A tryptophan on a strand of the target, a DUF2190 family protein from Sphingomonadales, marks the site where this 77-residue minibinder sits. The binder pairs its second strand with that target strand, backbone to backbone, while its first helix meets polar and charged residues alongside. All structures and shifts in binding described here are computed, not measured.

Target sequence: MAYQNGYTQFQPDGFPGMLGNMENWNGLTRTATATIAFGAPAQRSGDKQCAPLVTGGEFIGIAIGHHVITSTNGDSYGQYDNVPLADEAGKIGGLADAAISVGAALNWNTASGRYTTASVSGTVIAVPGAEADTAAAAAGSFFWVRLRRTPS

Starting binder: SHPMYYDPEYKPAELNTLVRDKRTGEEEYRIKQFNAESSERDLRRQFRYLRRRGYEILDPEEEIIQDFRDFLRRARQ

Predicted complex (target, then binder):
């Protein structure tokens, strides 16, 4: 269905980077060196800074999103924004790149900006400690990511 | 300081606490969200959690507690 420009309909399921349990999480703040989408994994990038996670990067957390009515996709943090990152969370919102079963270990597809169970290869990179807290039925589906703090 | 922003439309306040990781000496801000249903016990639980994880709290705790009380007062009206 096509809507008029300037209007979006947000499903009540949730949005990328949403905290599903405000009592079961913790995090840190870092300054973005580049755009980081809500719900995307981030890496350490110099002193007190972060960047989108890429192959070989040191994962430090998932960007916490805020509920804002904007375009048809989730929102993002820009360069020089202070980014709230969850480094542990019982439920943090994500979008699936394909169907996902509960409990599956998750990787991140940098090409689609979505979580996947596909093996690390090409644009798919590891997100240590991330697993599906709920299932996702198909590509584009919202689901809950569980993030366990990994030892560093 | 620690600005506490309240949005009654579901935008919880974020507390940034300056800490030092005792193992590495690295300083950083740890973040936790609170809302009108939170209590001082929840704040003190966050302080205990940070200490258990090996962080030293560098911000003056009494100032954080006063800011938190002010936040709760405004959030509950």
């Amino acid at each position: 269905m096509a809507y008029q420009n300037g209007y979006t309909q947000f499903q009540p399921d949730g949005f990328p980077g949403m905290l599903g349990n405000m009592e079961n999480w913790n995090g840190l703040t870092r300054t973005a060196t580049a755009t980081i989408a809500f719900g995307a994994p981030a890496q350490r990038s110099g002193d007190k800074q972060c960047a989108p996670l890429v192959t070989g990067g040191e994962f430090i957390g998932i960007a916490i999103g805020h509920h804002v009515i904007t375009s048809t996709n989730g929102d993002s943090y820009g360069q020089y924004d202070n980014v709230p990152l969850a480094d542990e969370a019982g439920k943090i919102g994500g979008l699936a790149d394909a169907a996902i079963s509960v409990g599956a270990a998750l990787n991140w597809n940098t090409a689609s900006g979505r979580y996947t169970t596909a093996s690390v290869s090409g644009t798919v990179i590891a997100v240590p400690g991330a697993e599906a807290d709920t299932a996702a039925a198909a590509a584009g589906s919202f689901f809950w990511v569980r993030l366990r703090r990994t030892p560093s | 300081s620690h600005p506490m922003y309240y949005d009654p439309e579901y935008k919880p306040a974020e507390l940034n606490t300056l800490v030092r990781d005792k193992r590495t000496g690295e300083e950083e801000y740890r973040i936790k969200q609170f809302n009108a249903e939170s209590s001082e016990r929840d704040l003190r639980r966050q302080f205990r959690y940070l200490r258990r994880r090996g962080y030293e709290i560098l911000d003056p705790e009494e100032e954080i507690i006063q800011d938190f009380r002010d936040f709760l007062r405004r959030a509950r009206q």

Each step makes a change in the parent sequence, meaning the best binder so far.

## Step 1: Y49K

Is Y49K predicted to improve on the starting binder?

Result: No, it is a step backward. On the binder's first helix, Y49 rests against target N26 and E88 and hydrogen-bonds to E88. Lysine forms a salt bridge with E88 instead, and the binder shifts: its E28 gains a salt bridge with target R30, while its N16 loses a hydrogen bond to target T29. Charge pairing apparently cannot replace the ring's fit.

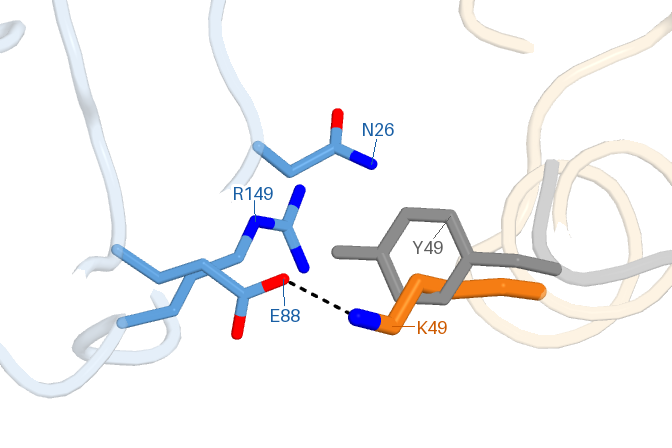
Y49K near target N26, E88 and R149, with the old side chain gray, the new one orange and target residues blue. Throughout, dashed lines are the polar contacts of just the one model drawn; the text follows the consensus of the predictions, so the two can differ.

## Step 2: I31V

Does I31V push predicted affinity up or down?

Result: Up, and I31V joins the parent sequence. Like isoleucine, valine on the second strand nestles against target W25, G27, L28 and P84 and pairs its backbone with G27. Binder E14 also gains contact with target P84. The smaller branched side chain may let the surfaces settle together, though its own unchanged contacts do not explain the gain.

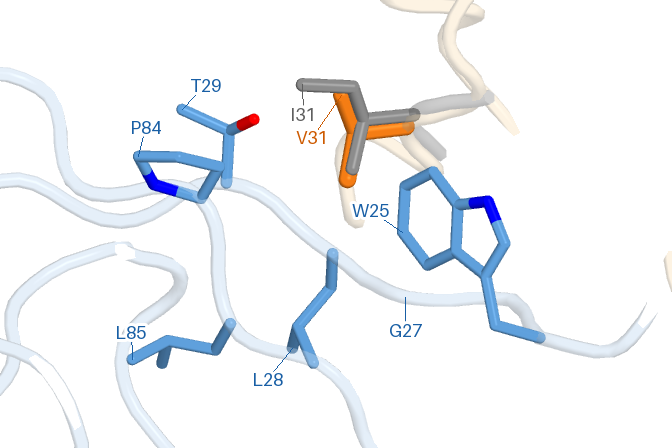
I31V among target W25, G27, L28 and P84.

## Step 3: R23M

Is it true that R23M would leave modelled binding unaffected?

Result: Yes, essentially unaffected, so the parent sequence stays. Binder R23 lies in a loop and only grazes target S152. Methionine removes the charge and finds no lasting partner, but there seems to be little here to lose.

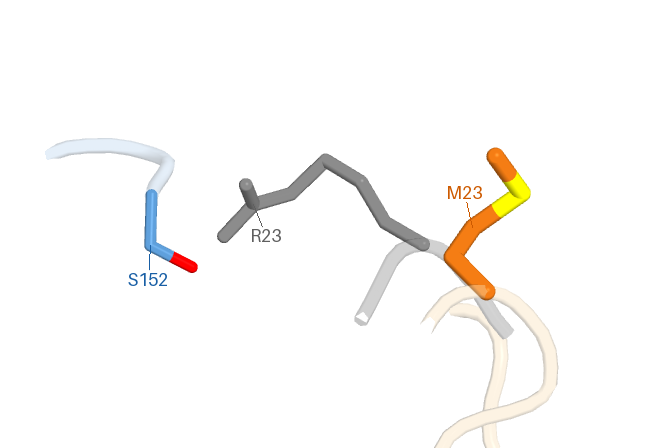
R23M shown with target S152.

## Step 4: K32G

Any predicted binding penalty from K32G?

Result: Yes, a large one. On the binder's second strand, K32 lies against target W25 and hydrogen-bonds to the backbone of target E23 and W25. With glycine, the binder can no longer be placed reliably. Glycine removes the side chain and loosens the backbone, either of which could unsettle this strand.

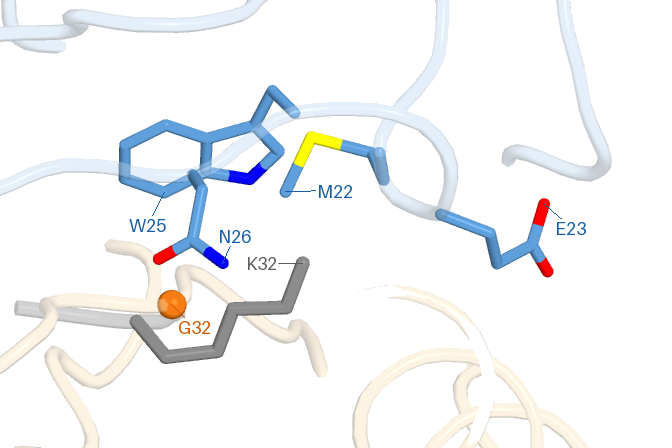
K32G beside target M22, E23, W25 and N26.

## Step 5: Y29Q

Is Y29Q expected to make the binder stickier to the target?

Result: No, about equally sticky, and Y29 stays. This second-strand residue holds target T29 through a hydrogen bond between the two backbones. Glutamine keeps that bond, which suggests that the aromatic ring adds little to the interface.

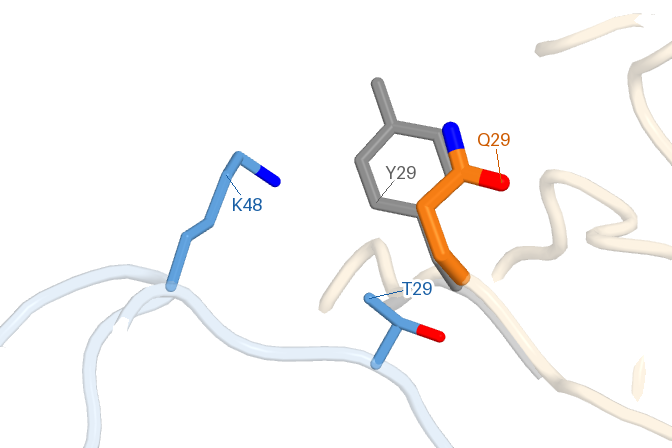
Y29Q near target T29 and K48.

## Step 6: R23N

In predicted binding, is R23N an improvement or a regression?

Result: Neither; it performs on par with the parent sequence and is not kept. The short, neutral asparagine gives up the loop's faint touch on target S152. Binder K11 picks up contact with target H66, to no evident benefit.

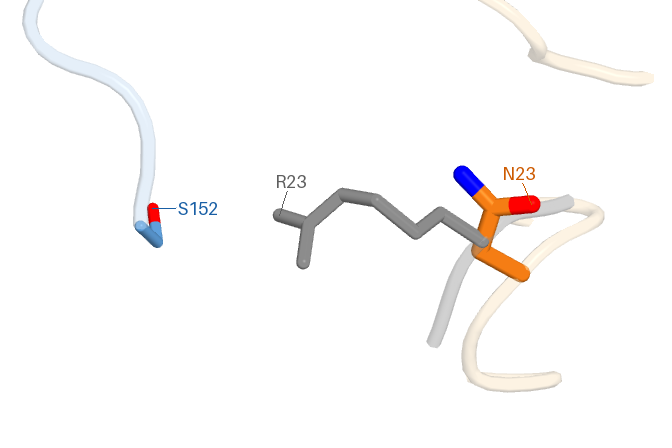
R23N shown with target S152.

## Step 7: V31Q

Would V31Q be predicted to improve on the parent sequence?

Result: No, it is a long step backward. Binder V31 fits against target W25, G27, L28 and P84, whereas the glutamine variant yields no trustworthy complex. A longer side chain ending in an amide probably suits this close, largely nonpolar patch poorly, since burying an amide without hydrogen-bond partners is costly.

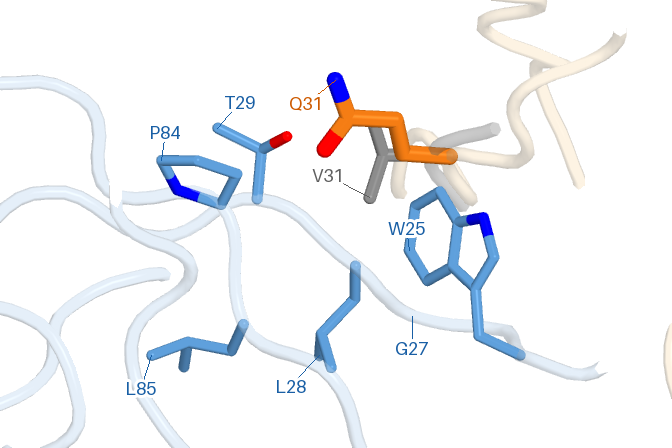
V31Q among target W25, G27, L28 and P84.

## Step 8: R23Y

Which way does R23Y move computed affinity, up or down?

Result: Neither direction, it seems, and R23 remains. Where arginine brushes target S152, tyrosine makes no persistent contact. Even a large ring appears to find nothing to hold from this binder loop.

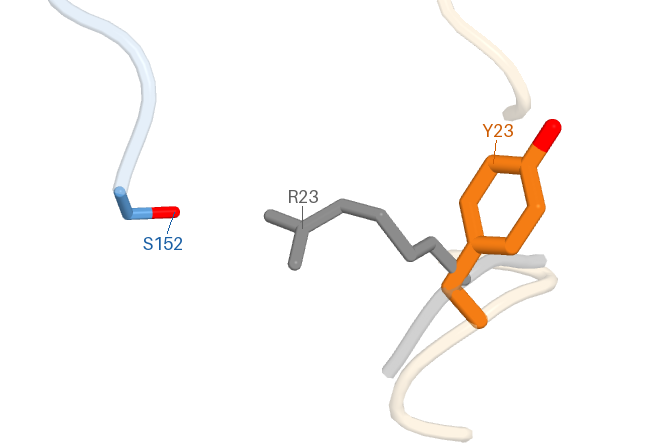
R23Y shown with target S152.

## Step 9: Y49N

Would Y49N leave predicted binding as it is?

Result: No, binding is predicted to drop. Asparagine loses tyrosine's hold on target N26 and E88, and the binder moves. Its R53 now leans on target N26, but hydrogen bonds from binder Q46 to target N26 and from binder Y55 to target R149 disappear. Binder R30 also parts from the like-charged target R149, evidently too little compensation. Together with Y49K, this suggests that the ring helps seat the helix.

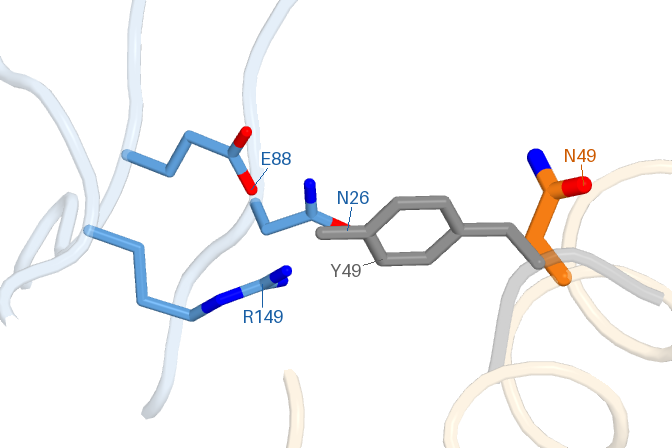
Y49N near target N26, E88 and R149.

## Step 10: K32L

Does K32L carry a computed binding penalty?

Result: Yes, a heavy one. The leucine variant has no dependable position on the target. Leucine could in principle cover part of target W25, but its side chain cannot donate hydrogen bonds as lysine's can. The parent's bonds to the backbone of target E23 and W25 may therefore matter.

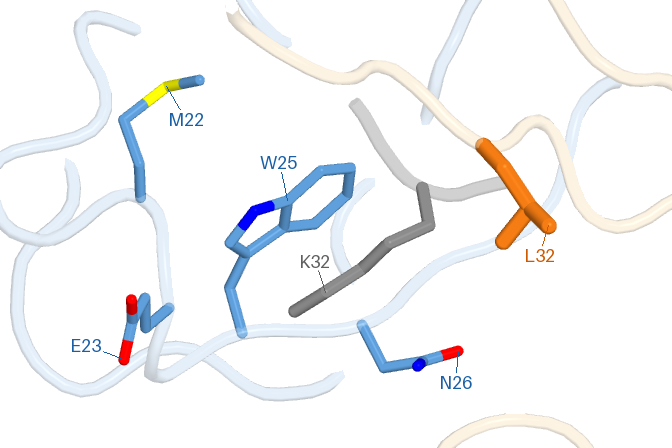
K32L, laid onto the parent's pose, beside target M22, E23, W25 and N26.

## Step 11: K32F

Does K32F make the modelled binder stickier?

Result: No, it is predicted to be far less sticky. Phenylalanine offers a ring where lysine meets target W25, yet no convincing complex emerges. Glycine, leucine and phenylalanine differ widely in size, so their shared problem is plausibly the loss of lysine's slender reach and charged, hydrogen-bonding tip.

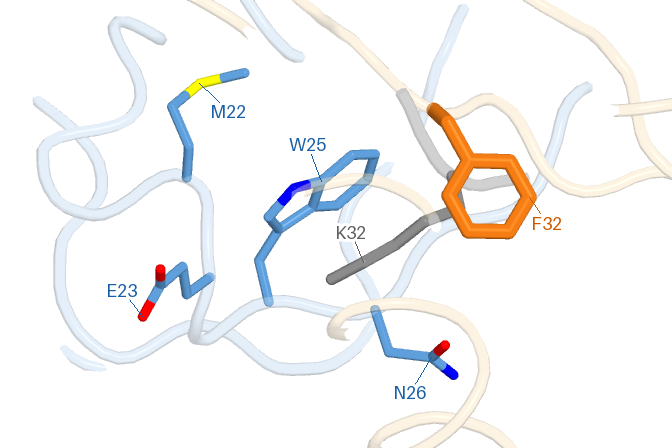
K32F beside target M22, E23, W25 and N26.

## Step 12: Y29S

Against the parent sequence, is Y29S a predicted improvement or a regression?

Result: Neither; the two are level, and the parent stands. Serine preserves the backbone hydrogen bond to target T29, just as glutamine does. With large and small side chains faring alike, this binder position seems to work through its main chain.

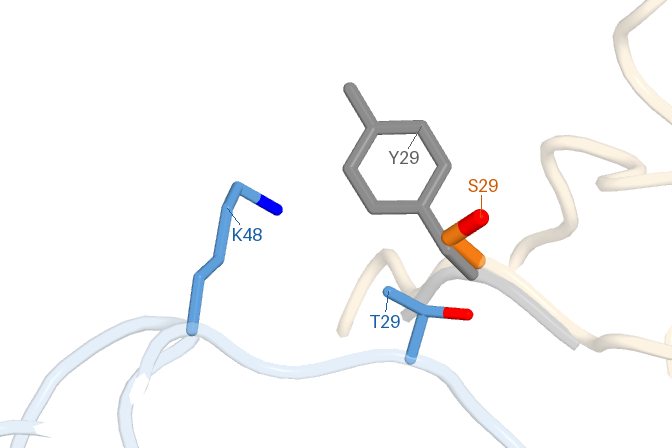
Y29S near target T29 and K48.

## Step 13: E27D

Is E27D predicted to be an improvement on the parent sequence?

Result: No, it is roughly equal and is not carried forward. On the binder's second strand, both glutamate and the shorter aspartate only skim target K48, and the negative charge is preserved. A new contact between binder N35 and target M22 brings no clear advantage.

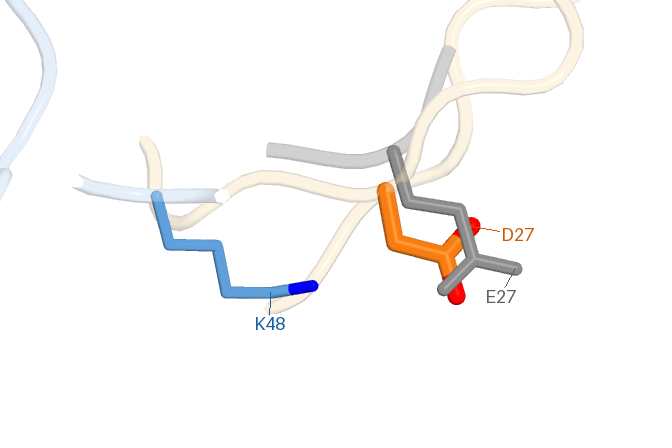
E27D near target K48.

## Step 14: R30V

Would you expect R30V to send predicted affinity up or down?

Result: Down, and sharply. From the second strand, binder R30 forms a salt bridge with target D87, hydrogen-bonds to target N26 and the G27 backbone, and lies along target G27 and L28. With valine, the binder's placement becomes uncertain. Valine generally suits strands, but it presumably lacks the length and polar groups to serve this network.

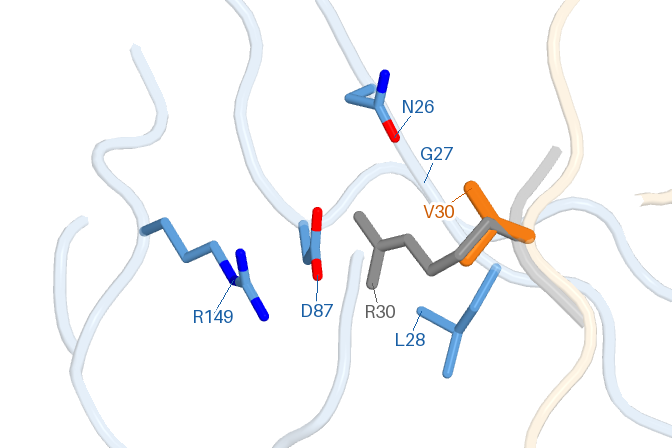
R30V, laid onto the parent's pose, with target N26, G27, L28, D87 and R149.

## Step 15: R30E

Is it true that R30E would make no difference to computed binding?

Result: No, computed binding falls steeply. Binder R30 sits close to the positive target R149, so reversing its charge might seem to relieve a repulsion. However, glutamate would also face the negative target D87, arginine's salt-bridge partner. No reliable arrangement is found, so that conflict remains an inference.

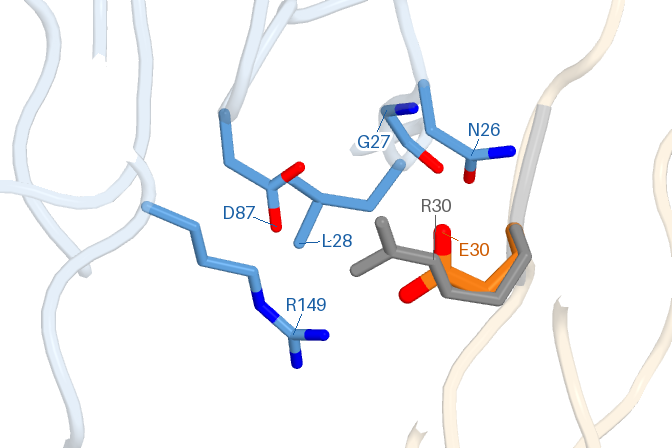
R30E, laid onto the parent's pose, with target N26, G27, L28, D87 and R149.

## Step 16: R30L

Any cost in modelled binding from R30L?

Result: Yes, a severe one. Leucine might mimic the nonpolar stem that arginine lays along target G27 and L28, but this variant also lacks a credible fit. All three replacements remove the positive group that can bridge to target D87 and donate hydrogen bonds, which is the likely common cause.

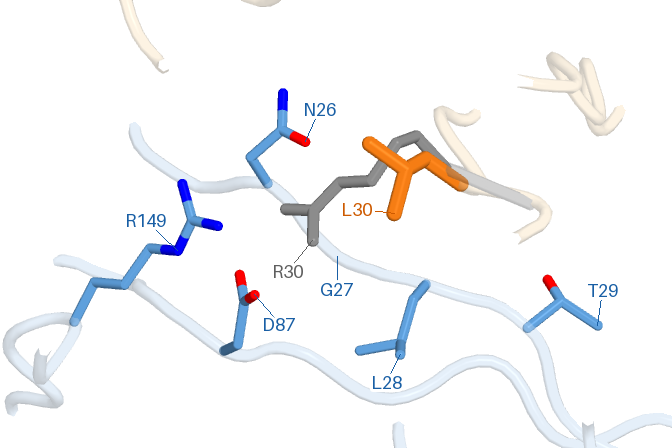
R30L, laid onto the parent's pose, with target N26, G27, L28, D87 and R149.

## Step 17: V31S

Is the binder predicted to be stickier with V31S?

Result: No, much less sticky. Serine is small and polar, with little surface to offer target W25, L28 and P84, and the modelled complex is no longer well defined. Since the larger glutamine also fares badly, binder position 31 appears to need nonpolar character as well as a suitable size.

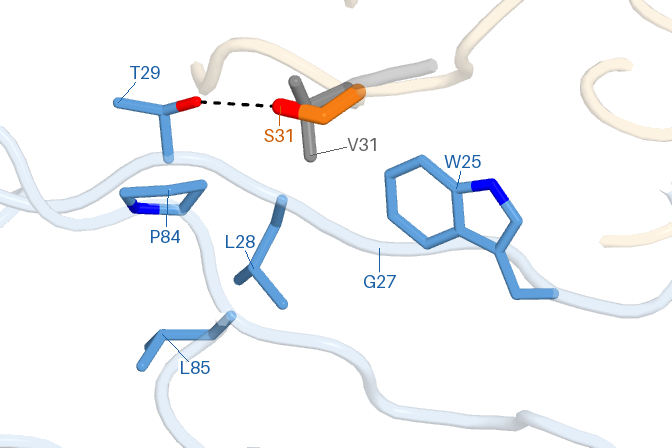
V31S among target W25, G27, L28 and P84.

## Step 18: Q33L

For predicted binding, is Q33L an improvement or a regression?

Result: An improvement, and Q33L enters the parent sequence. On the binder's second strand, Q33 rests against target M22 and W25. Leucine keeps both contacts and also reaches target L19, while binder E14 gains contact with target H66. Replacing a polar amide with hydrocarbon probably makes a better match for leucine's three hydrophobic neighbours.

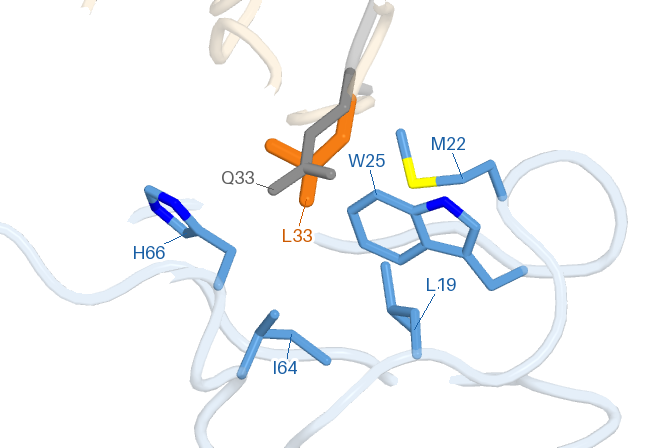
Q33L among target L19, M22, W25, I64 and H66.

## Step 19: N35G

Is N35G predicted to improve on the new parent sequence?

Result: No, it is roughly equal, so N35 stays. This binder loop residue has only a glancing contact with target M22, and glycine has no stable one. Elsewhere, binder Y5 meets target M18 and binder Y10 meets target M22. Added contacts alone evidently do not guarantee a better prediction.

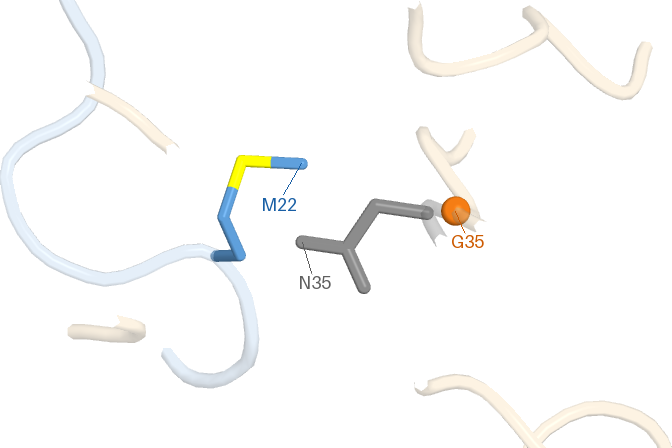
N35G shown with target M22.

## The resulting design

The best design carries I31V/Q33L. It is predicted to bind far better than the starting binder, and its interface is modelled with confidence.

Final binder: SHPMYYDPEYKPAELNTLVRDKRTGEEEYRVKLFNAESSERDLRRQFRYLRRRGYEILDPEEEIIQDFRDFLRRARQ

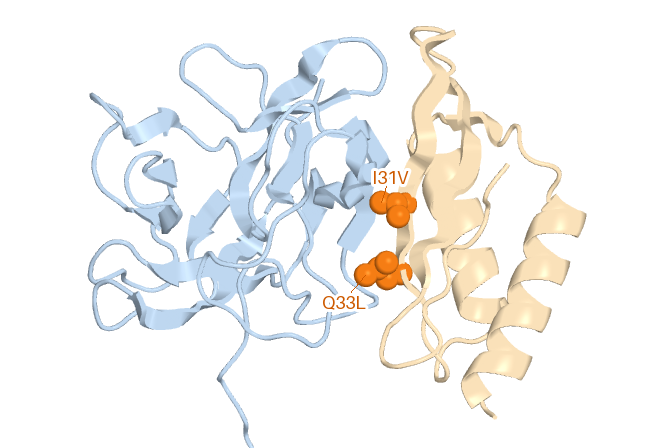
The whole final complex, with the target pale blue, the binder pale orange and the I31V/Q33L side chains as orange spheres.

## What this target wants

The predictions favor a binder strand that pairs with the backbone of target G27 and T29, with binder positions 30 to 33 carrying the interface. At 30 they favor arginine, reaching target N26, G27 and D87. At 31 they favor a compact hydrophobic side chain against target W25, L28 and P84, with valine ahead of isoleucine. At 32 the preference is lysine, which lies on target W25 and bonds to the nearby backbone, and at 33 it is leucine, facing target L19, M22 and W25. On the binder's helix, tyrosine at 49 supports this strand by meeting target N26 and E88.

Binder positions 23, 27, 29 and 35 tolerate the replacements tried, without predicted gain. The changes to avoid are polar side chains at 31, lysine or asparagine in place of the ring at 49, and loss of the long, positive side chains at 30 and 32. Added hydrophobicity is favored at 33, where the target offers a nonpolar patch, but strongly disfavored at 30 and 32, where the existing residues make hydrogen bonds.